Design review of a minibinder against a Desulfobulbales HPt domain

The binder covered a mostly helical face of the target, an HPt domain-containing protein from Desulfobulbales. Leucine, isoleucine, phenylalanine and alanine side chains formed a hydrophobic patch there, bordered by an acidic stretch around a loop and by polar residues including a histidine and a lysine.

Target sequence, possibly one domain of the full protein: MNLLKWNKEFALEQAADDMDLLLELIEIFKGSFENDLQQLEEGLEENAADKICSAAHSIKGAAASLGIEGIREVALAVEEDSRAGNLEVAQSQLPLLKSLMIELQNI

Starting binder, 70 residues: SNEEKAAVLSEKLQEIVNDKKYTRRNRRFVRHAKIALGRVTDPDNLEFMVNAAEELIAKFDRDAAELAAQ

The two are predicted to dock like this:
Amino acid sequence: MNLLKWNKEFALEQAADDMDLLLELIEIFKGSFENDLQQLEEGLEENAADKICSAAHSIKGAAASLGIEGIREVALAVEEDSRAGNLEVAQSQLPLLKSLMIELQNI
Amino acid sequence: SNEEKAAVLSEKLQEIVNDKKYTRRNRRFVRHAKIALGRVTDPDNLEFMVNAAEELIAKFDRDAAELAAQ
């Protein structure tokens, strides 16, 4: 199933048409996504909406850079809700974000 | 700022492109990474690409050190 909605054409263009560079950028994103999810979980435990917002913003920017629309869309929703001081979207979407991280590992 | 970091990194990437202590593959890779960094127009995307460039430079510095030890 295509949870990632990955625009591979856009991603390759962003990587100067270099598939090896694109694959390296994906590996870097896997690491940053994992770290940002950890920060998001910590923010939920601490009731720190600003910490969640910062993590979601970082996930959104990285996913946008690589054309991974499925991750960007969820990160945007979390960012908008947490910017307003709410925790609800982060709490409800955390399982989906974890599923998307697993899907990212399989590409 | 991320714009200032990107300018410094673009210059560092160009230095690697011109330095034969790096492998030919890695120099070509860095040339493409420099192009990719220059294509970023969205400030939010720039932060990721700056971080990625820093990681690539560190990786290729390690590759060059390993080659020099052979």
């Amino acid at each position: 199933m295509n949870l990632l909605k990955w625009n591979k054409e856009f991603a390759l263009e962003q990587a100067a048409d270099d598939m090896d560079l694109l694959l390296e950028l994906i590996e870097i994103f896997k690491g940053s996504f994992e770290n940002d999810l950890q920060q998001l979980e910590e923010g939920l435990e601490e009731n720190a909406a600003d910490k969640i917002c910062s993590a979601a913003h970082s996930i959104k920017g990285a996913a946008a850079s690589l054309g991974i629309e499925g991750i960007r869309e969820v990160a945007l929703a979390v960012e908008e809700d947490s910017r307003a001081g709410n925790l609800e979207v982060a709490q409800s979407q955390l399982p989906l974000l974890k599923s998307l991280m697993i899907e990212l590992q399989n590409i | 700022s991320n714009e200032e970091k990107a300018a410094v990194l673009s210059e560092k990437l160009q230095e690697i492109v011109n330095d034969k202590k790096y492998t030919r593959r890695n120099r070509r890779f860095v040339r493409h990474a420099k192009i990719a960094l220059g294509r970023v127009t969205d400030p939010d995307n720039l932060e990721f690409m700056v971080n990625a460039a820093e990681e690539l430079i560190a990786k290729f510095d390690r590759d060059a050190a390993e080659l020099a030890a052979q």

All structures and outcomes here are predictions, with no measured affinities behind them. Each trial made one or two swaps in the binder and was compared with the baseline, the best design up to that point.

Trial 1 made R39->F in binder helix 2, where the arginine had hydrogen-bonded to the backbone of target E13. The variant was far inferior by the score. F39 lay against target Q14, and binder L56 picked up target I28. A phenyl ring cannot donate the lost hydrogen bond, and the added packing apparently did not make up for it.

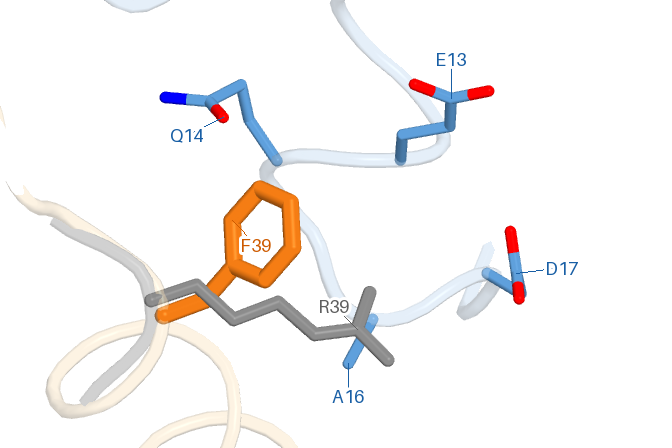
R39->F near target E13, Q14, A16 and D17, with the old side chain in gray, the new one in orange and target residues in blue. Throughout, dashed lines are the polar contacts of just the one model drawn; the text goes by what most predictions agree on, which may be fewer bonds.

Trial 2 made A52->L in binder helix 3, at an alanine that rested on target I28. The swap was predicted to weaken binding greatly. The binder could no longer be placed reliably, perhaps because leucine needed more room than this close approach allowed.

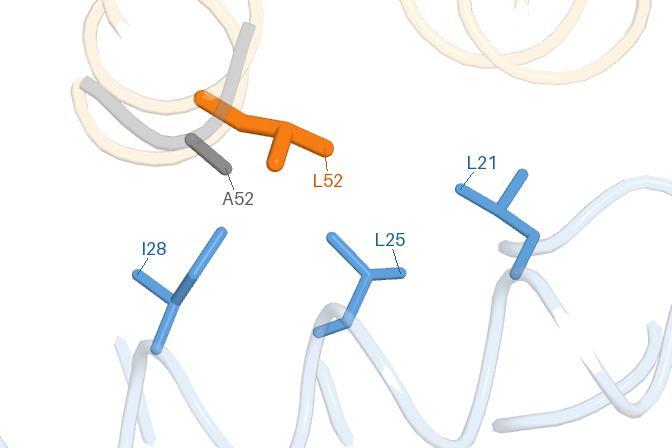
A52->L beside target L21, L25 and I28.

Trial 3 combined F48->V + M49->Y in helix 3. F48 had nestled among target I28, F29, A62, S65 and L66, while M49 touched target L25. By the score, the pair was far inferior, and no dependable complex emerged. Valine probably could not fill the ring's space, though the tyrosine may also have contributed.

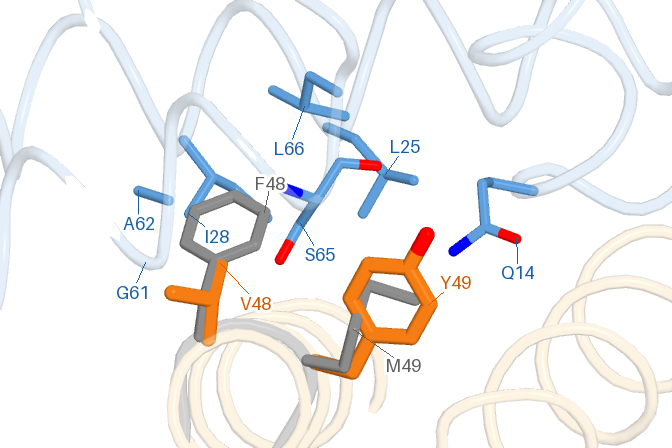
F48->V + M49->Y laid onto the baseline pose, with target L25, I28, A62, S65 and L66.

Trial 4 made E55->P in helix 3, where the glutamate had leaned on target I28. The prediction was for weaker binding. Proline only grazed I28, and although binder L56 reached that residue, binder K59 lost its salt bridge to target E24. Proline lacks the backbone NH that a helix uses for hydrogen bonding, so it may have distorted this stretch.

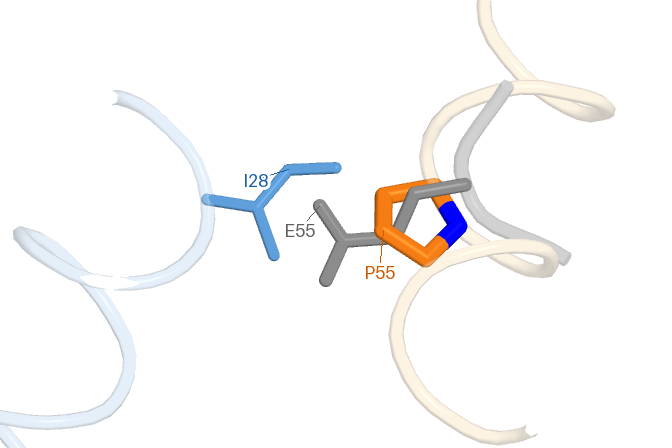
E55->P next to target I28.

Trial 5 paired F48->M + K59->L, replacing the ring in the hydrophobic patch and the lysine that bridged to target E24. Binding was predicted to weaken sharply, and the binder's position became uncertain. Methionine is more flexible than phenylalanine and leucine has no charge to offer E24, so either could have been responsible.

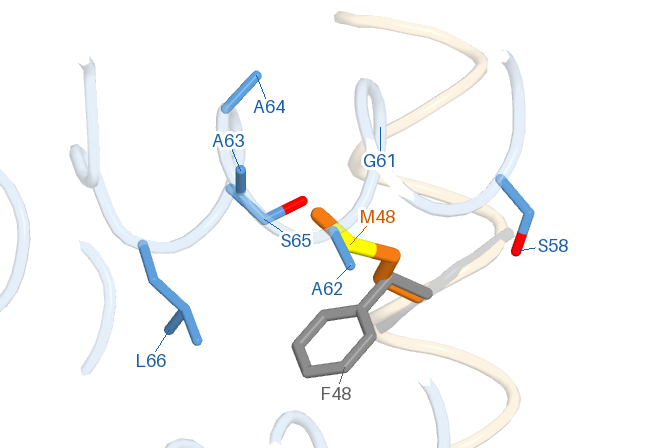
F48->M laid onto the baseline pose, near target G61, A62, S65 and L66.

Trial 6 made F29->W + A36->F in helix 2. Binder F29 had covered target D20, L21 and E24, and A36 had touched target A15. The result was far inferior by the score. W29 only brushed target L21 and E24, while F36 met target Q14 and L25, and binder L56 met target I28. Binder H32 and N45 lost their hydrogen bonds to target D18 and S65, and binder I35 left target A16. Together, the larger rings may have wedged the surfaces apart.

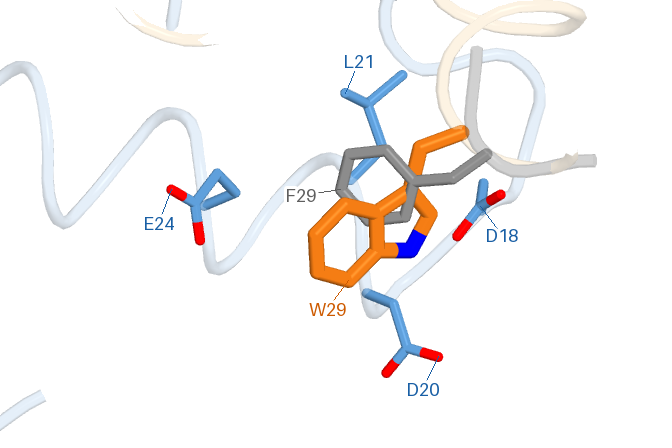
Binder F29->W among target D18, D20, L21 and E24.

Trial 7 tried F48->I + A52->M, at two positions that both contacted target I28 in the hydrophobic patch. These swaps were predicted to weaken binding greatly. With no trustworthy placement to inspect, one possible reading was that they removed bulk where the patch had room and added it where there was little.

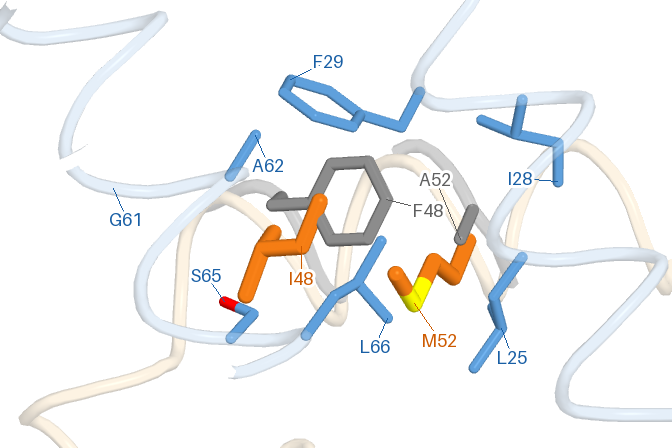
F48->I + A52->M laid onto the baseline pose, with target L25, I28, F29, A62 and L66.

Trial 8 made D44->R in helix 3. The aspartate had lain against target H57, hydrogen-bonded to it and formed a salt bridge with target K60. This variant was inferior by the score. R44 kept none of those contacts and only skimmed target G61. A positive charge probably suited the neighborhood of K60 poorly.

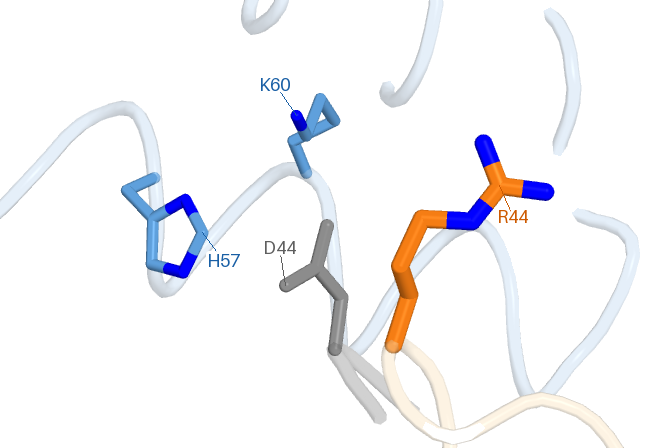
D44->R with target H57 and K60.

Trial 9 made A52->M alone, again at the alanine facing target I28. Much weaker binding was predicted. The methionine reached target L25 as well as I28, but the salt bridge from binder K59 to target E24 disappeared. As with leucine, the extra bulk may have kept helix 3 from seating closely, even though the side chain itself touched more of the target.

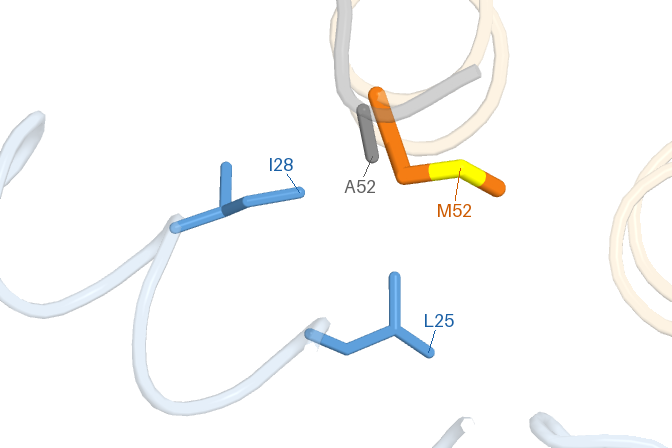
A52->M against target L25 and I28.

Trial 10 combined N45->K + F48->Y. N45, in helix 3, had sat against target A64 and S65, with a backbone hydrogen bond to S65, next to the patch occupied by F48. The combination was far inferior by the score and gave no clear binding arrangement. Both the new positive charge and the added hydroxyl were plausible causes.

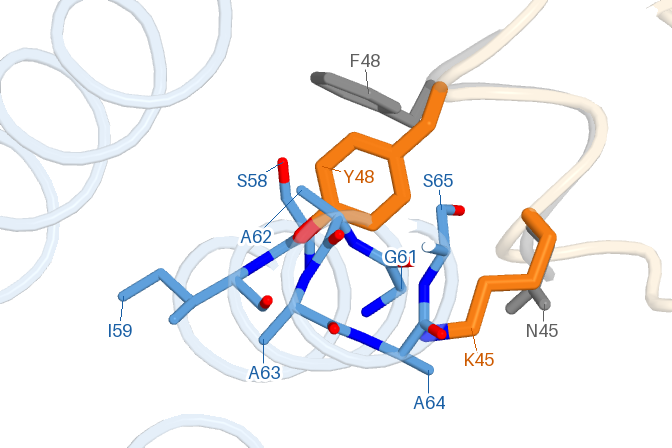
N45->K + F48->Y laid onto the baseline pose, with target G61, A62, A64 and S65.

Trial 11 made H32->Y + R39->F in helix 2. H32 had touched and hydrogen-bonded to target D18, and R39 had bonded to the backbone of target E13. Predicted binding weakened greatly, and the model could not settle on a complex. R39->F had been very costly alone, so the tyrosine's own effect remained unknown.

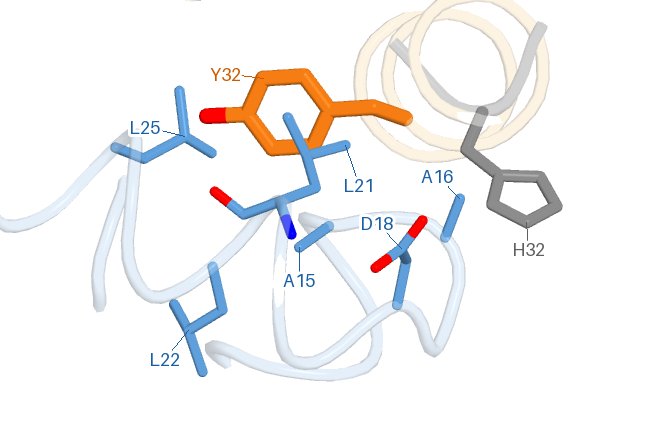
H32->Y laid onto the baseline pose, near target A15, A16, D18 and L21.

Trial 12 made N45->H, at the asparagine lying on target A64 and S65. By the score it was far inferior to the baseline. No reliable contacts were available to explain this, although a rigid ring may have fitted badly so close to the target helix.

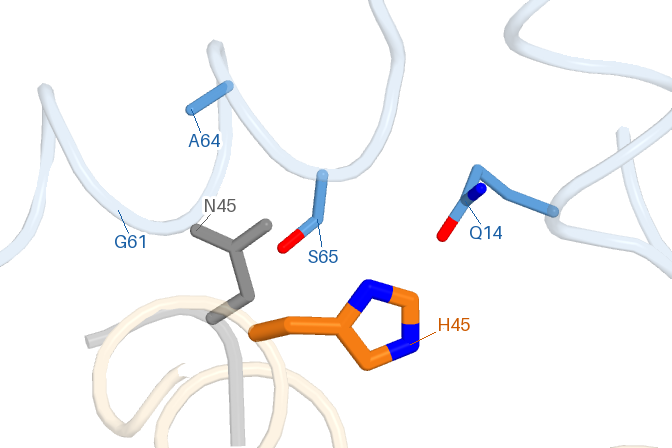
N45->H with target Q14, G61, A64 and S65.

Trial 13 made F48->Y alone, adding a hydroxyl to the ring that sat among target I28, F29, A62, S65 and L66. The swap was predicted to weaken binding. Y48 kept those neighbors except I28 and hydrogen-bonded to the backbone of target L25. Binder M49 lost target L25, while binder L56 gained target I28. The new bond apparently did not repay the cost of burying a polar group and disturbing the packing.

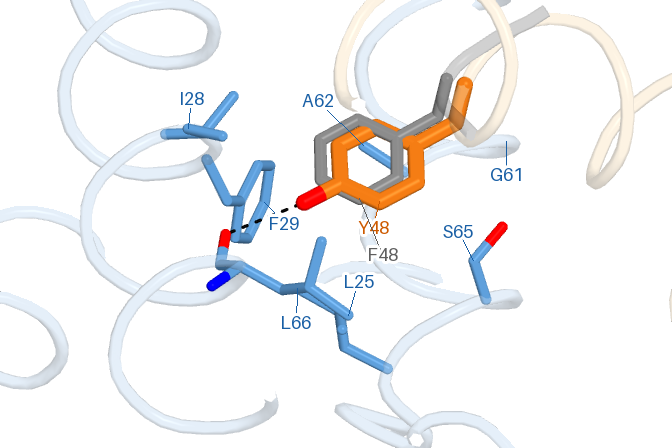
F48->Y among target L25, I28, F29, A62, S65 and L66.

Trial 14 paired A33->G + R39->I in helix 2, where A33 had touched target L21 and R39 had held the backbone of target E13. The variant was far inferior by the score. The binder shifted, leaving G33 in faint contact with target Q14 and A16, and I39 without a consistent partner. Binder H32 left target D18, and binder I35 moved from target A16 to L25. Binder R25 gained a salt bridge to target D20, and binder K34 met target Q14. The missing hydrogen bond, glycine's tendency to loosen helices, or both may have let the binder slide.

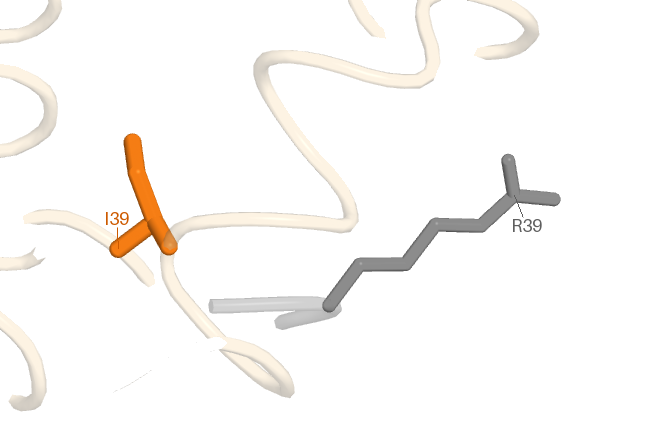
R39->I with the old binder laid onto the new pose and no target residue near enough to draw.

Trial 15 made N45->E, at the asparagine that contacted target A64 and S65. The swap was predicted to strengthen binding, and this variant replaced the starting design as the baseline. E45 kept both contacts and the backbone hydrogen bond to S65, and added a hydrogen bond to target Q14. Glutamate's length and flexibility probably let it accept that bond without disturbing the fit, which histidine and lysine were less suited to do. Binder L56 also met target I28, but it had done so in several inferior variants too.

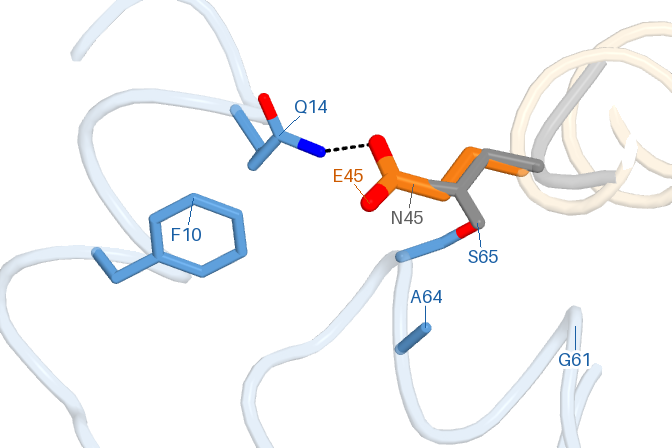
N45->E with target F10, Q14, G61, A64 and S65.

Trial 16 added R39->W + E55->L to the baseline carrying E45. R39 had bonded to the backbone of target E13, and E55 had rested on target I28. The pair was far inferior by the score, with no dependable placement of the binder. This fitted the earlier results for hydrophobic replacements of R39, though the leucine's share could not be separated.

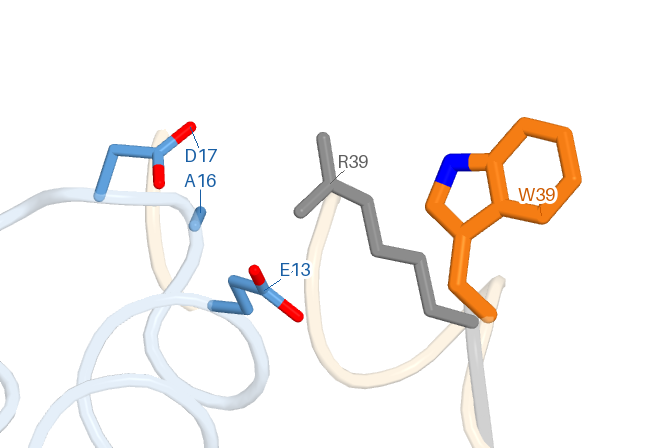
R39->W laid onto the baseline pose, near target E13, A16 and D17.

Trial 17 made V30->A + N51->Y, in helices 2 and 3 respectively, where neither old residue had a consistent target contact. The variant was superior by the score, and both swaps were kept. Y51 lay against target I28 and S32, while A30 still had no regular partner. Binder R28 gained salt bridges to target D18 and D20, and binder F29 reached target D18. Binder A33, A36 and M49 lost their respective contacts with target L21, A15 and L25. The tyrosine plausibly extended coverage of the hydrophobic patch, but the smaller A30 may have helped helix 2 settle, and neither swap was tested alone.

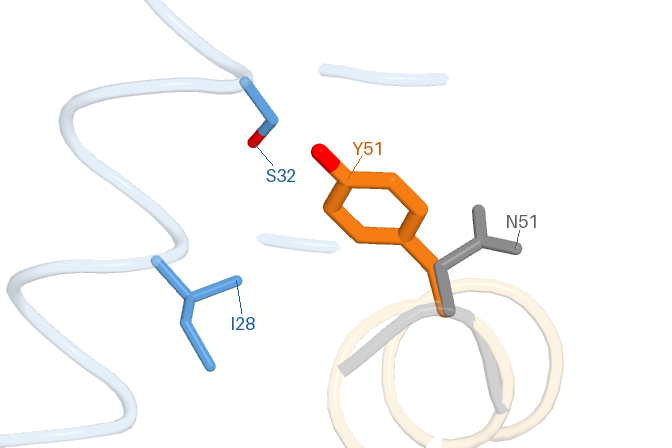
N51->Y beside target I28 and S32.

The best design overall carried V30->A + N45->E + N51->Y. It was far superior to the start by the score, and its interface was predicted with confidence.

Final sequence: SNEEKAAVLSEKLQEIVNDKKYTRRNRRFARHAKIALGRVTDPDELEFMVYAAEELIAKFDRDAAELAAQ

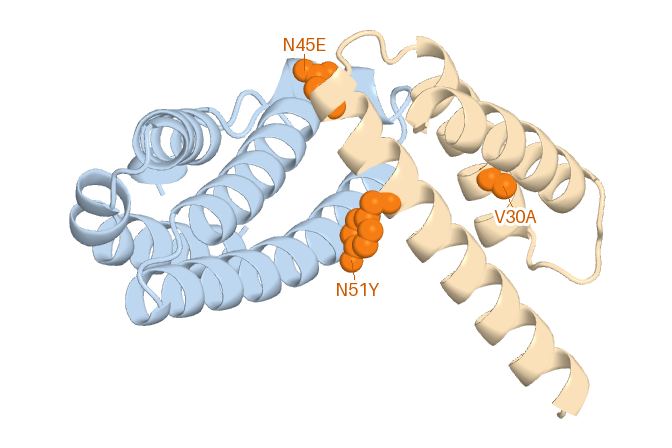
The whole final complex, with the target in pale blue, the binder in pale orange and side chains that differ from the start as orange spheres.

On the hydrophobic patch, the predictions favored phenylalanine at binder position 48, seated among target I28, F29, A62, S65 and L66, and a small alanine at 52. Binder Y51, E55 and L56 completed the cover over target I28, with Y51 supported only in combination with A30. Nearby, they favored acidic side chains at binder positions 44 and 45, with aspartate facing target H57 and K60 and glutamate reaching target Q14.

Along the acidic stretch, the predictions favored keeping binder R39 as a hydrogen-bond donor to the backbone of target E13. The best design also set binder R25, R28 and H32 against the target's D18 and D20 pair, and binder F29 over target L21, though no single swap tested those roles. The changes to avoid, by these predictions, were extra bulk at binder position 52, a hydrophobic residue at 39, arginine at 44, histidine at 45, proline at 55 and tyrosine at 48. Nonaromatic residues at 48 and larger side chains at 29 and 36 also fared poorly, but were tried only in paired swaps.